A tryptophan on a strand of an Actinomycetes acyltransferase, with an arginine close by on either side, is the landmark of our target site. The binder is an antibody Fv. All the structures here are computer models, and every effect on binding is predicted from them rather than measured.

The target sequence: MFCTCSHAIGSESQRAGPATVQSIVVGDGAWVGARSILMPGSVVGTGTIVAAGSVVTGVCSANSLYAGVPARWVRDL

The starting Fv: VH: EVKLEESGGGLVQPGGSMKLSCVASGFTFSKLKMNWVRQSPEKGLEWVAEIAPKKHNYGTHYAESVKGRFTISRDDSKSSVYLQMNNLRPEDTGIYYCTRETRIGFDYWGQGTLVTVSA VL: DIVLTQSPASLAVSLGQRATISCRASESLTLGGKSFLNWFQQKPGQPPKLLIYSGSKLHSGVPARFSGSGSGTDFSLNIHPMEEDDIAMYFCQQDYQPPRTFGGGTKLEIK

Structure prediction before any mutation:
């Protein structure tokens, strides 16, 4: 099983007050396309593909295609 | 036997409104994403709008060219999807197809209904 | 938006020979070993009919003389051997990134 992706963490530069750390979870077999951004607290479900250039702000269901800014469910895989 | 039957097309003047309907049978309509795709000689095939099933909260999305003017809706109890088209423009002229979407894509299309927007 | 460029715009092929239609995407349509490129056939007065999905997979009921190949930005539809029933318009379509987009079409005729 490969989980080879490129991704970036954004939005943290705008925080005020005490720093807040939220995890990013990428499930087994998930693929995150190049230049995508995974925001703090994001979950990419098992086997899900996030299309290149997407911004993930929440929970992506398993075994699905997500795309866009912000990323949305496109279809099941 | 899967069937999709569009209706409601016709001639309309620019600035006018029209509502298209599509009635489905032969599959579990409520579980599938439904789409409108239009076709014209000038622009070819162009995706117009989609509406997700209940599982995905009936989420809707639109092509930029129709956003704010068109509204897609569905009634699962009638196995029907609709397209309300307002402020119509000549470039909206074309054949409007209703299509279902499965894991393999747009795997069944209706016969289409013609919309002509002309002064 | 991902632009799909089909070539040629028109193609005439002798019966029994091979027809090859190309589709080039402005961005890669392949990730995780999956290609998000489909092919459709459209005969006059009919809606599009799905032929090939996921780059190379034959839809139910489509004759085996149709095949799809390619990955990334370059995809091809092949018809071999060419038959009279194959006279139609052919479109590629991507379902990787919204909005879903189609190629401009290729008209296939008998030479």
């Amino acid at each position: 099983m490969f989980c080879t992706c490129s991704h970036a963490i954004g939005s943290e530069s705008q925080r005020a007050g005490p720093a807040t750390v939220q995890s990013i979870v990428v499930g087994d077999g998930a693929w995150v396309g190049a230049r995508s951004i995974l925001m703090p607290g994001s979950v990419v479900g098992t086997g899900t593909i996030v299309a290149a250039g997407s911004v993930v702000t929440g929970v992506c269901s398993a075994n699905s295609l997500y795309a866009g800014v912000p990323a949305r469910w496109v279809r099941d895989l | 036997e899967v069937k999709l039957e569009e209706s409601g097309g016709g001639l309309v003047q620019p600035g006018g409104s029209m509502k298209l309907s599509c009635v489905a049978s032969g599959f579990t309509f409520s579980k599938l994403k439904m789409n409108w795709v239009r076709q014209s000689p000038e622009k070819g095939l162009e995706w117009v709008a989609e509406i997700a099933p209940k599982k995905h909260n009936y989420g809707t999305h639109y092509a930029e060219s129709v956003k704010g003017r068109f509204t897609i809706s569905r009634d699962d109890s009638k196995s029907s999807v609709y397209l309300q088209m307002n402020n119509l423009r000549p470039e909206d002229t074309g054949i409007y197809y209703c299509t279902r979407e499965t894991r393999i894509g747009f795997d069944y299309w209706g016969q289409g209904t013609l919309v002509t927007v002309s002064a | 938006d991902i632009v799909l460029t089909q070539s040629p715009a028109s193609l005439a092929v002798s019966l029994g020979q091979r027809a090859t239609i190309s589709c080039r995407a402005s961005e890669s349509l392949t990730l995780g070993g999956k290609s998000f490129l489909n092919w459709f056939q459209q005969k006059p007065g009919q809606p599009p009919k799905l032929l090939i999905y996921s780059g190379s997979k034959l839809h139910s009921g489509v004759p085996a003389r149709f095949s799809g190949s390619g990955s990334g930005t370059d995809f091809s539809l092949n018809i071999h051997p060419m038959e009279e029933d194959d006279i139609a318009m052919y479109f590629c379509q991507q379902d990787y990134q919204p909005p879903r987009t189609f190629g401009g079409g290729t008209k296939l005729e008998i030479k």

H: and L: mark the binder's heavy and light chains, numbered sequentially, and target residues carry no prefix. Initially, the heavy chain gathers around that tryptophan, W73, and its neighbour R72, while the light chain covers W31, I49, L65 and R75. Each trial alters the best design so far, the incumbent.

## Trial 1

We begin with H:E50->Q/L:Q97->G. H:E50 forms a salt bridge with R72, and L:Q97 hydrogen-bonds to the backbone of A52. Predicted binding is weaker, so we keep the starting design. No reliable pose emerges, and the loss of either polar contact could be responsible.

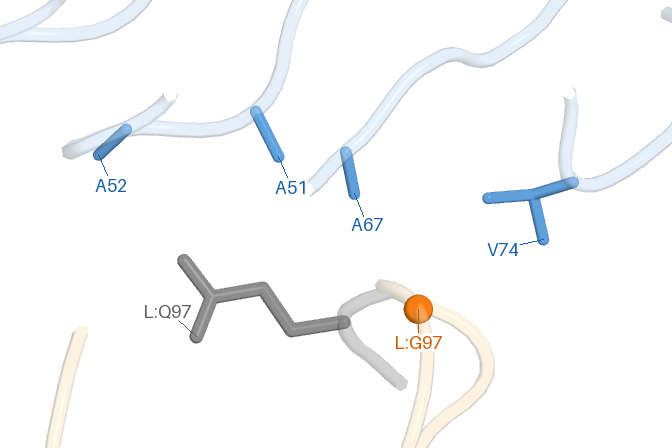
L:Q97->G is shown with the old side chain in gray, the new residue in orange, and target A51, A52, A67 and V74 in blue. These views use one predicted model apiece and draw its polar contacts as dashes; some don't hold up in repeat predictions, and the text doesn't count them.

## Trial 2

L:D95->L replaces a CDR-L3 aspartate that is salt-bridged to R75. This design is predicted to bind more tightly and becomes the incumbent. Leucine only grazes L65 and R75, and L:F36 loses touch with R75, but H:E101 now supplies a salt bridge. With another partner available for the arginine, the aspartate may be an unnecessary charge to bury.

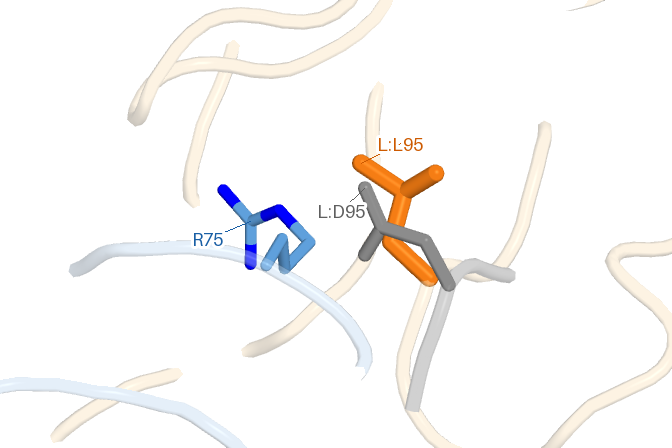
L:D95->L appears beside target R75.

## Trial 3

Next comes L:K34->R/L:Y96->L. The lysine rests against I49 and L77; the tyrosine contacts A51 and L65 and hydrogen-bonds to the A52 backbone. Predicted binding is about the same, and the incumbent stays. Both replacements preserve the packing, so the lost hydrogen bond seems to matter little.

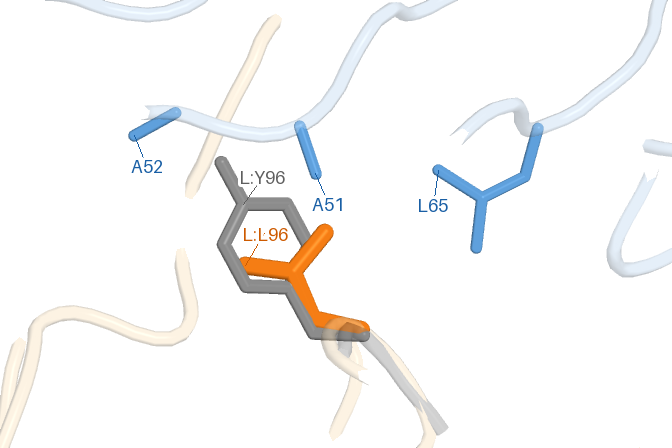
L:Y96->L is drawn with target A51, A52 and L65.

## Trial 4

Now take L:Y96->L alone, removing the same ring from A51, A52 and L65. Predicted binding hardly moves, so the change is set aside. Leucine retains only the A51 contact, suggesting that the ring and its hydrogen bond are dispensable.

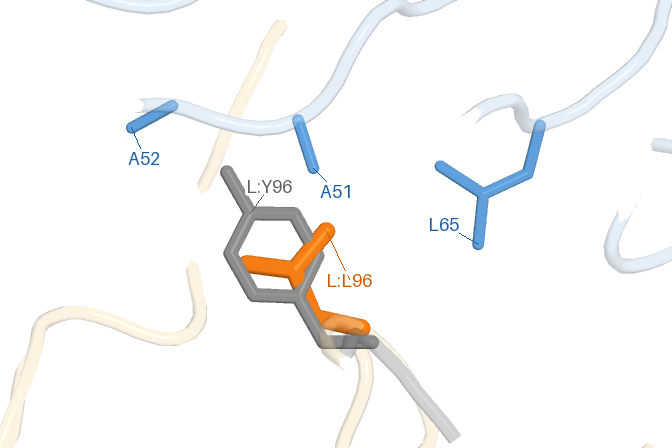
Target A51, A52 and L65 surround L:Y96->L.

## Trial 5

H:E50->Q/L:L95->Y alters the acidic partner of R72 and the leucine that grazes L65 and R75. The variant is predicted to bind far more weakly and is dropped. It cannot be placed with confidence. Both trials that neutralize H:E50 lose ground, which implicates its salt bridge, although tyrosine might also crowd R75.

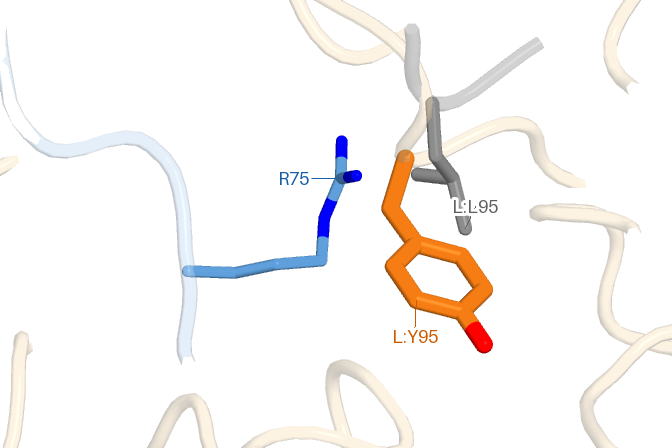
L:L95->Y sits next to target R75.

## Trial 6

In H:R103->W/L:G32->I, the CDR-H3 arginine being replaced lies against D76 and L77, its backbone hydrogen-bonded to R75. The CDR-L1 glycine just brushes W31. Predicted binding is far weaker, and the incumbent stands. Added bulk could disturb either loop, but there is no trustworthy pose to tell us which.

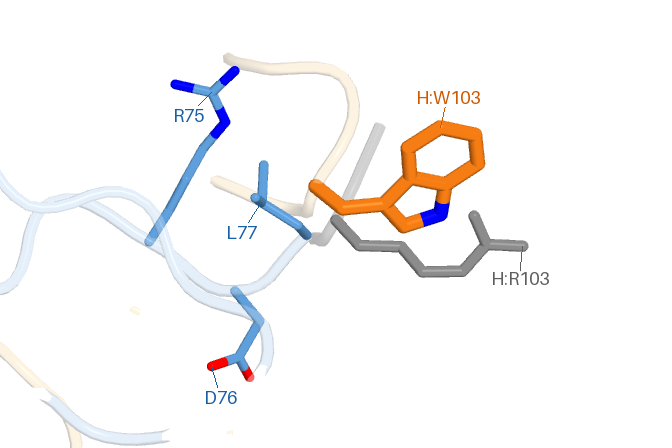
H:R103->W is shown with target R75, D76 and L77.

## Trial 7

L:L31->A shortens a CDR-L1 leucine that touches target W31, G33 and I49. Predicted binding is stronger, and we carry the alanine forward. It contacts only W31. The contacts do not explain the gain, though a smaller side chain may let the loop settle with less strain.

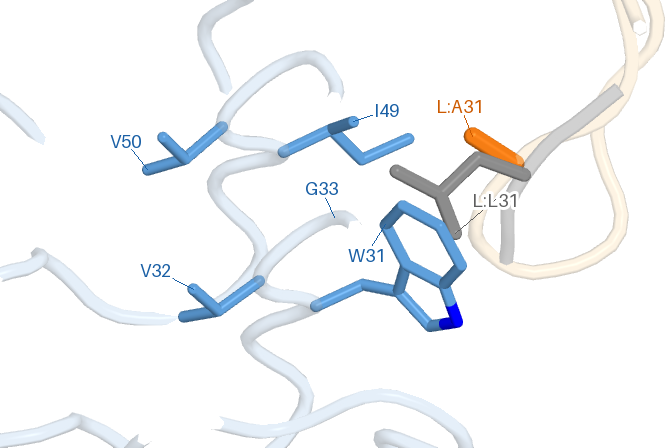
L:L31->A faces target W31, V32, G33, I49 and V50.

## Trial 8

L:Y96->L/L:R100->W makes two changes in CDR-L3. The tyrosine still meets A51, L65 and the A52 backbone, while the arginine sits near the similarly charged R75. The pair is predicted to bind more tightly, giving a new incumbent.

L:W100 lies against V74, and L:L96 skims A51, L65 and A67. Both H:E101 and L:L95 now pack against R75, which gains a hydrogen bond from the L:L95 backbone and loses the one from H:R103. L:K34 leaves I49. Trading charge repulsion for hydrophobic contact is a plausible reason, especially as the leucine alone was neutral earlier, but tryptophan is not tested by itself.

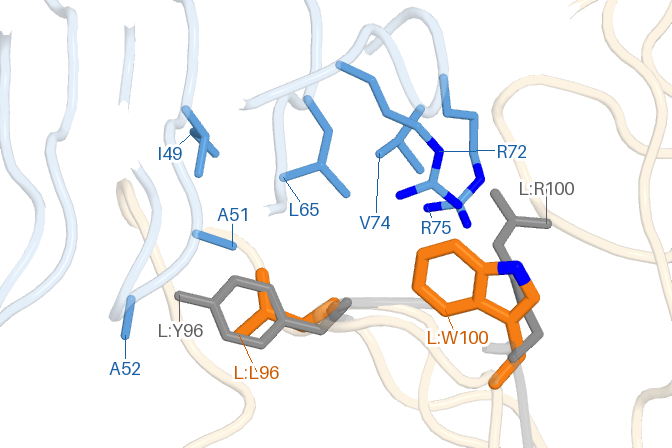
L:Y96->L/L:R100->W appears among target A51, L65, R72, V74 and R75.

## Trial 9

L:L96->R replaces the leucine that skims A51, L65 and A67. Predicted binding becomes far weaker, so leucine stays. Arginine reaches to W31, L:Q97 engages A52, and L:F36 loses L65. This nonpolar patch probably offers too little compensation for stripping water from a charge.

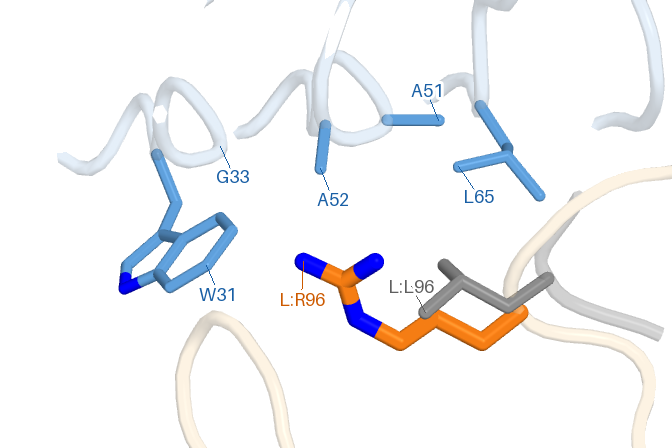
L:L96->R is drawn near target W31, A51, A52 and L65.

## Trial 10

L:H59->E puts an acid at a CDR-L2 position with no lasting target contact. Predicted binding is essentially unchanged, and we keep histidine. Glutamate finds no partner either, presumably because it is too far away.

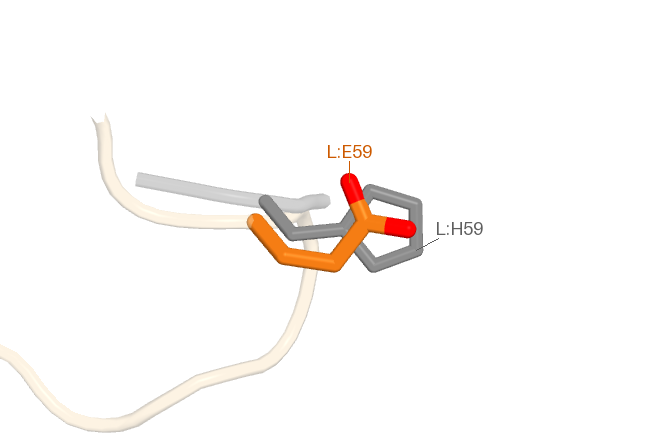
L:H59->E is shown with no target residue close enough to draw.

## Trial 11

L:G32->Y/L:L96->K changes two lightly engaged residues, the glycine beside W31 and I49 and the leucine beside A51, L65 and A67. This variant is predicted to bind far more weakly and is discarded.

Tyrosine covers W31, I49 and A51 and hydrogen-bonds to the A52 backbone, but L:A31 loses W31 and L:F36 loses I49. Lysine scarcely reaches L65. The ring may displace useful neighbours, or a positive charge may again be costly here.

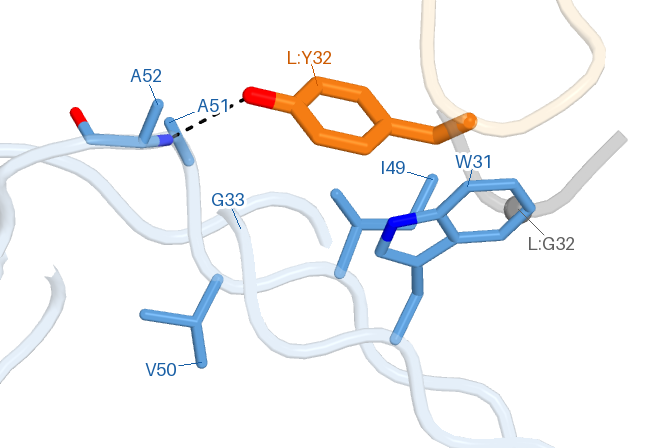
L:G32->Y faces target W31, I49, A51 and A52.

## Trial 12

L:K34->R exchanges a lysine that now touches only L77. Predicted binding stays about level, leaving the incumbent in place. Arginine makes the same contact, so either long side chain seems to serve.

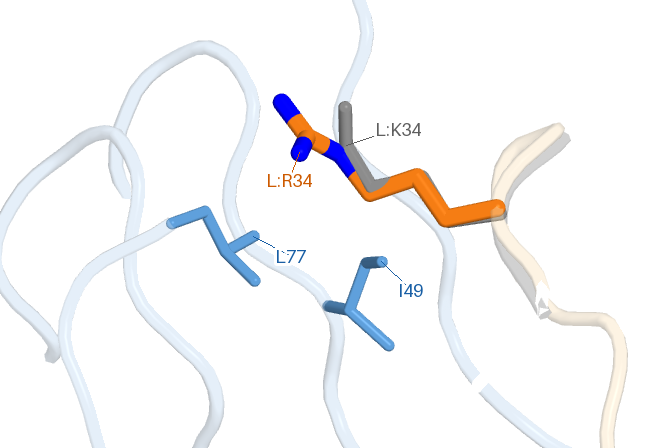
L:K34->R lies near target I49 and L77.

## Trial 13

L:G32->V/L:K34->G enlarges the glycine brushing W31 and I49 and removes the side chain resting on L77. The result is weaker predicted binding, and neither change is kept. Valine meets W31, but the new glycine makes no stable contact, and packing is lost between H:E101 and R75 and between L:F36 and L65. Either change could be reshaping CDR-L1.

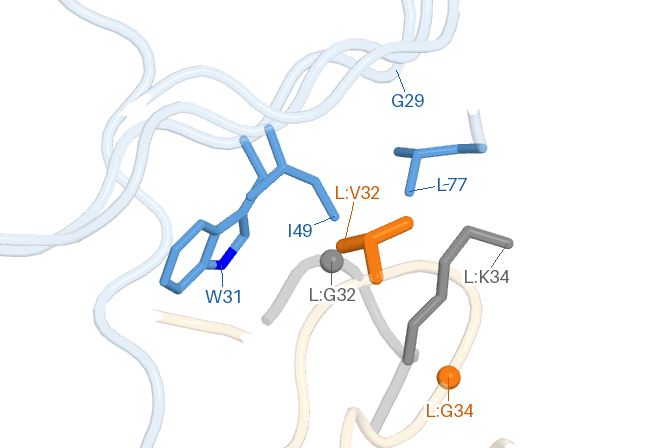
L:G32->V/L:K34->G is shown with target G29, W31, I49 and L77.

## Trial 14

L:G32->D/L:L95->D places acids at that same glycine and at the leucine that packs and hydrogen-bonds with R75. It is predicted to bind more weakly, so the incumbent holds. L:D95 keeps those contacts and adds a salt bridge, but H:E101 stops packing against R75 and L:K34 leaves L77. L:D32 lies on W31 and I49. Burying either acid may cost more than the bridge returns.

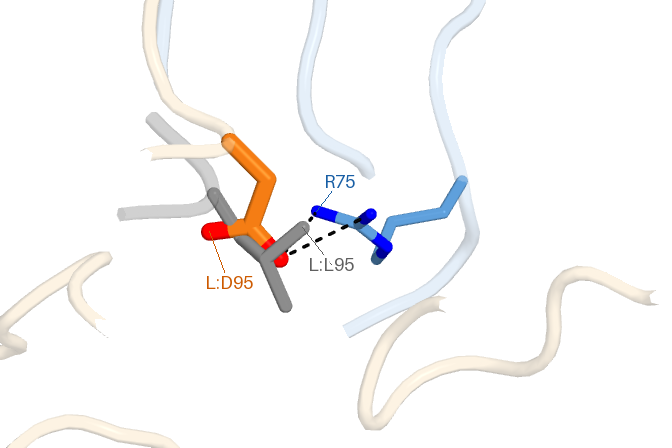
L:L95->D appears beside target R75.

## Trial 15

L:F36->W enlarges the CDR-L1 ring that spans I49, L65 and L77. Predicted binding is weaker, and phenylalanine remains. Tryptophan keeps those partners and adds R75, while H:E101 loses its packing on R75 and L:K34 loses L77. The larger ring appears to crowd its neighbours.

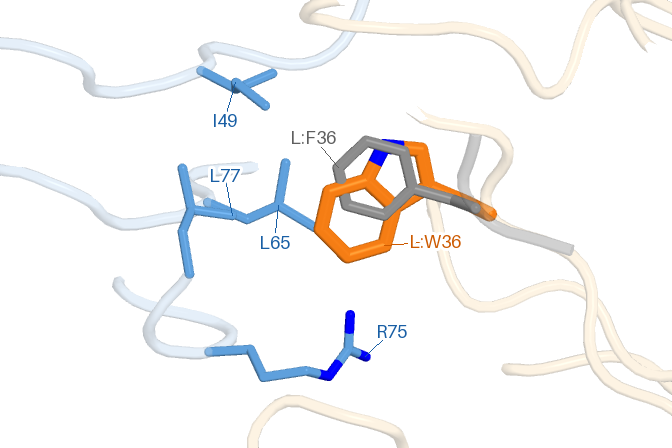
Target I49, L65, R75 and L77 surround L:F36->W.

## Trial 16

L:P99->L replaces a CDR-L3 proline that has no persistent target contact. Predicted binding is much the same, so we retain proline. Leucine also stays off the target, and nearby adjustments, including a hydrogen bond from L:Q97 to the A52 backbone, apparently add little overall.

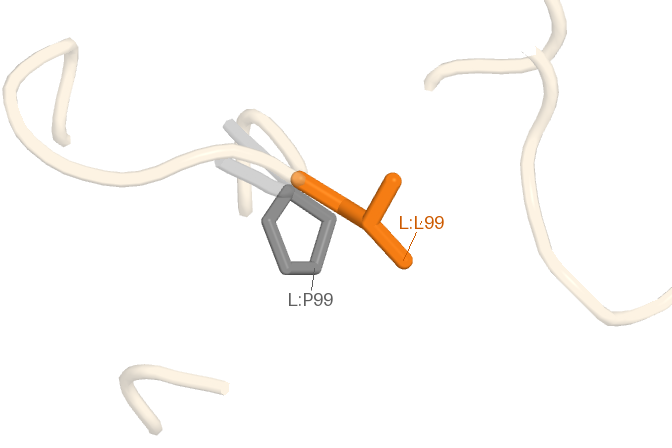
L:P99->L has no target residue near enough to be drawn.

## Trial 17

L:G55->A adds a methyl group at a CDR-L2 position that does not steadily touch the target. There is no appreciable shift in predicted binding, and glycine stays. Alanine likewise makes no lasting contact, which probably explains the indifference.

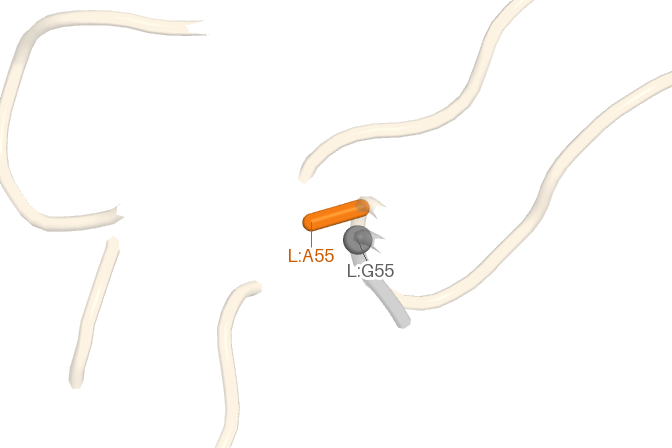
L:G55->A appears without any nearby target residue.

## What this target wants

The best design comes from trial 8 and carries L:L31->A/L:D95->L/L:Y96->L/L:R100->W. Its interface is modelled with confidence, and it is predicted to bind far more tightly than the start.

Its sequence: VH: EVKLEESGGGLVQPGGSMKLSCVASGFTFSKLKMNWVRQSPEKGLEWVAEIAPKKHNYGTHYAESVKGRFTISRDDSKSSVYLQMNNLRPEDTGIYYCTRETRIGFDYWGQGTLVTVSA VL: DIVLTQSPASLAVSLGQRATISCRASESLTAGGKSFLNWFQQKPGQPPKLLIYSGSKLHSGVPARFSGSGSGTDFSLNIHPMEEDDIAMYFCQQLLQPPWTFGGGTKLEIK

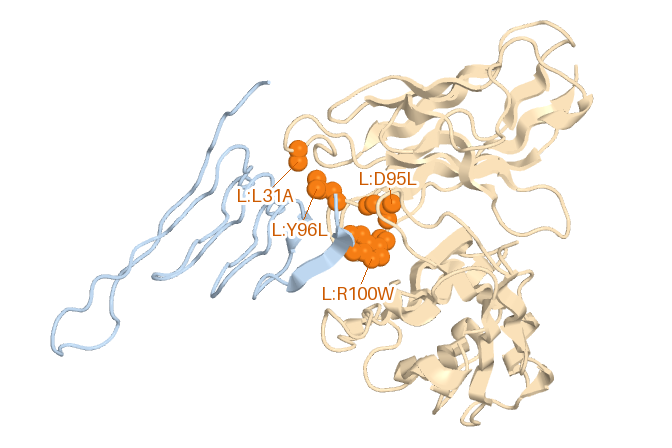
The final complex shows the target in pale blue, the binder in pale orange, and the side chains that differ from the start as orange spheres.

The predictions favor an acidic partner for each of the site's arginines: H:E50 for R72, assisted by H:H61, and H:E101 for R75. Between them, W73 rests against H:K33, H:A52, H:P53 and H:H56, a cradle these trials leave untested. Near V74 and R75, the preferred light-chain residues are hydrophobic, L:L95 and L:W100.

Across I49, L65 and L77, the models prefer phenylalanine to tryptophan at L:36, with the long side chains of L:K34 and H:R103 lying on L77. They favor a small alanine at L:31 against W31, and accept leucine or tyrosine at L:96.

The clearest thing to avoid is positive charge at L:96. Neutralizing H:E50, replacing H:R103 or L:G32, and removing the L:K34 side chain also accompany weaker predicted binding, though only in paired changes. Extra contacts are no guarantee, particularly when neighbouring residues lose their packing in exchange.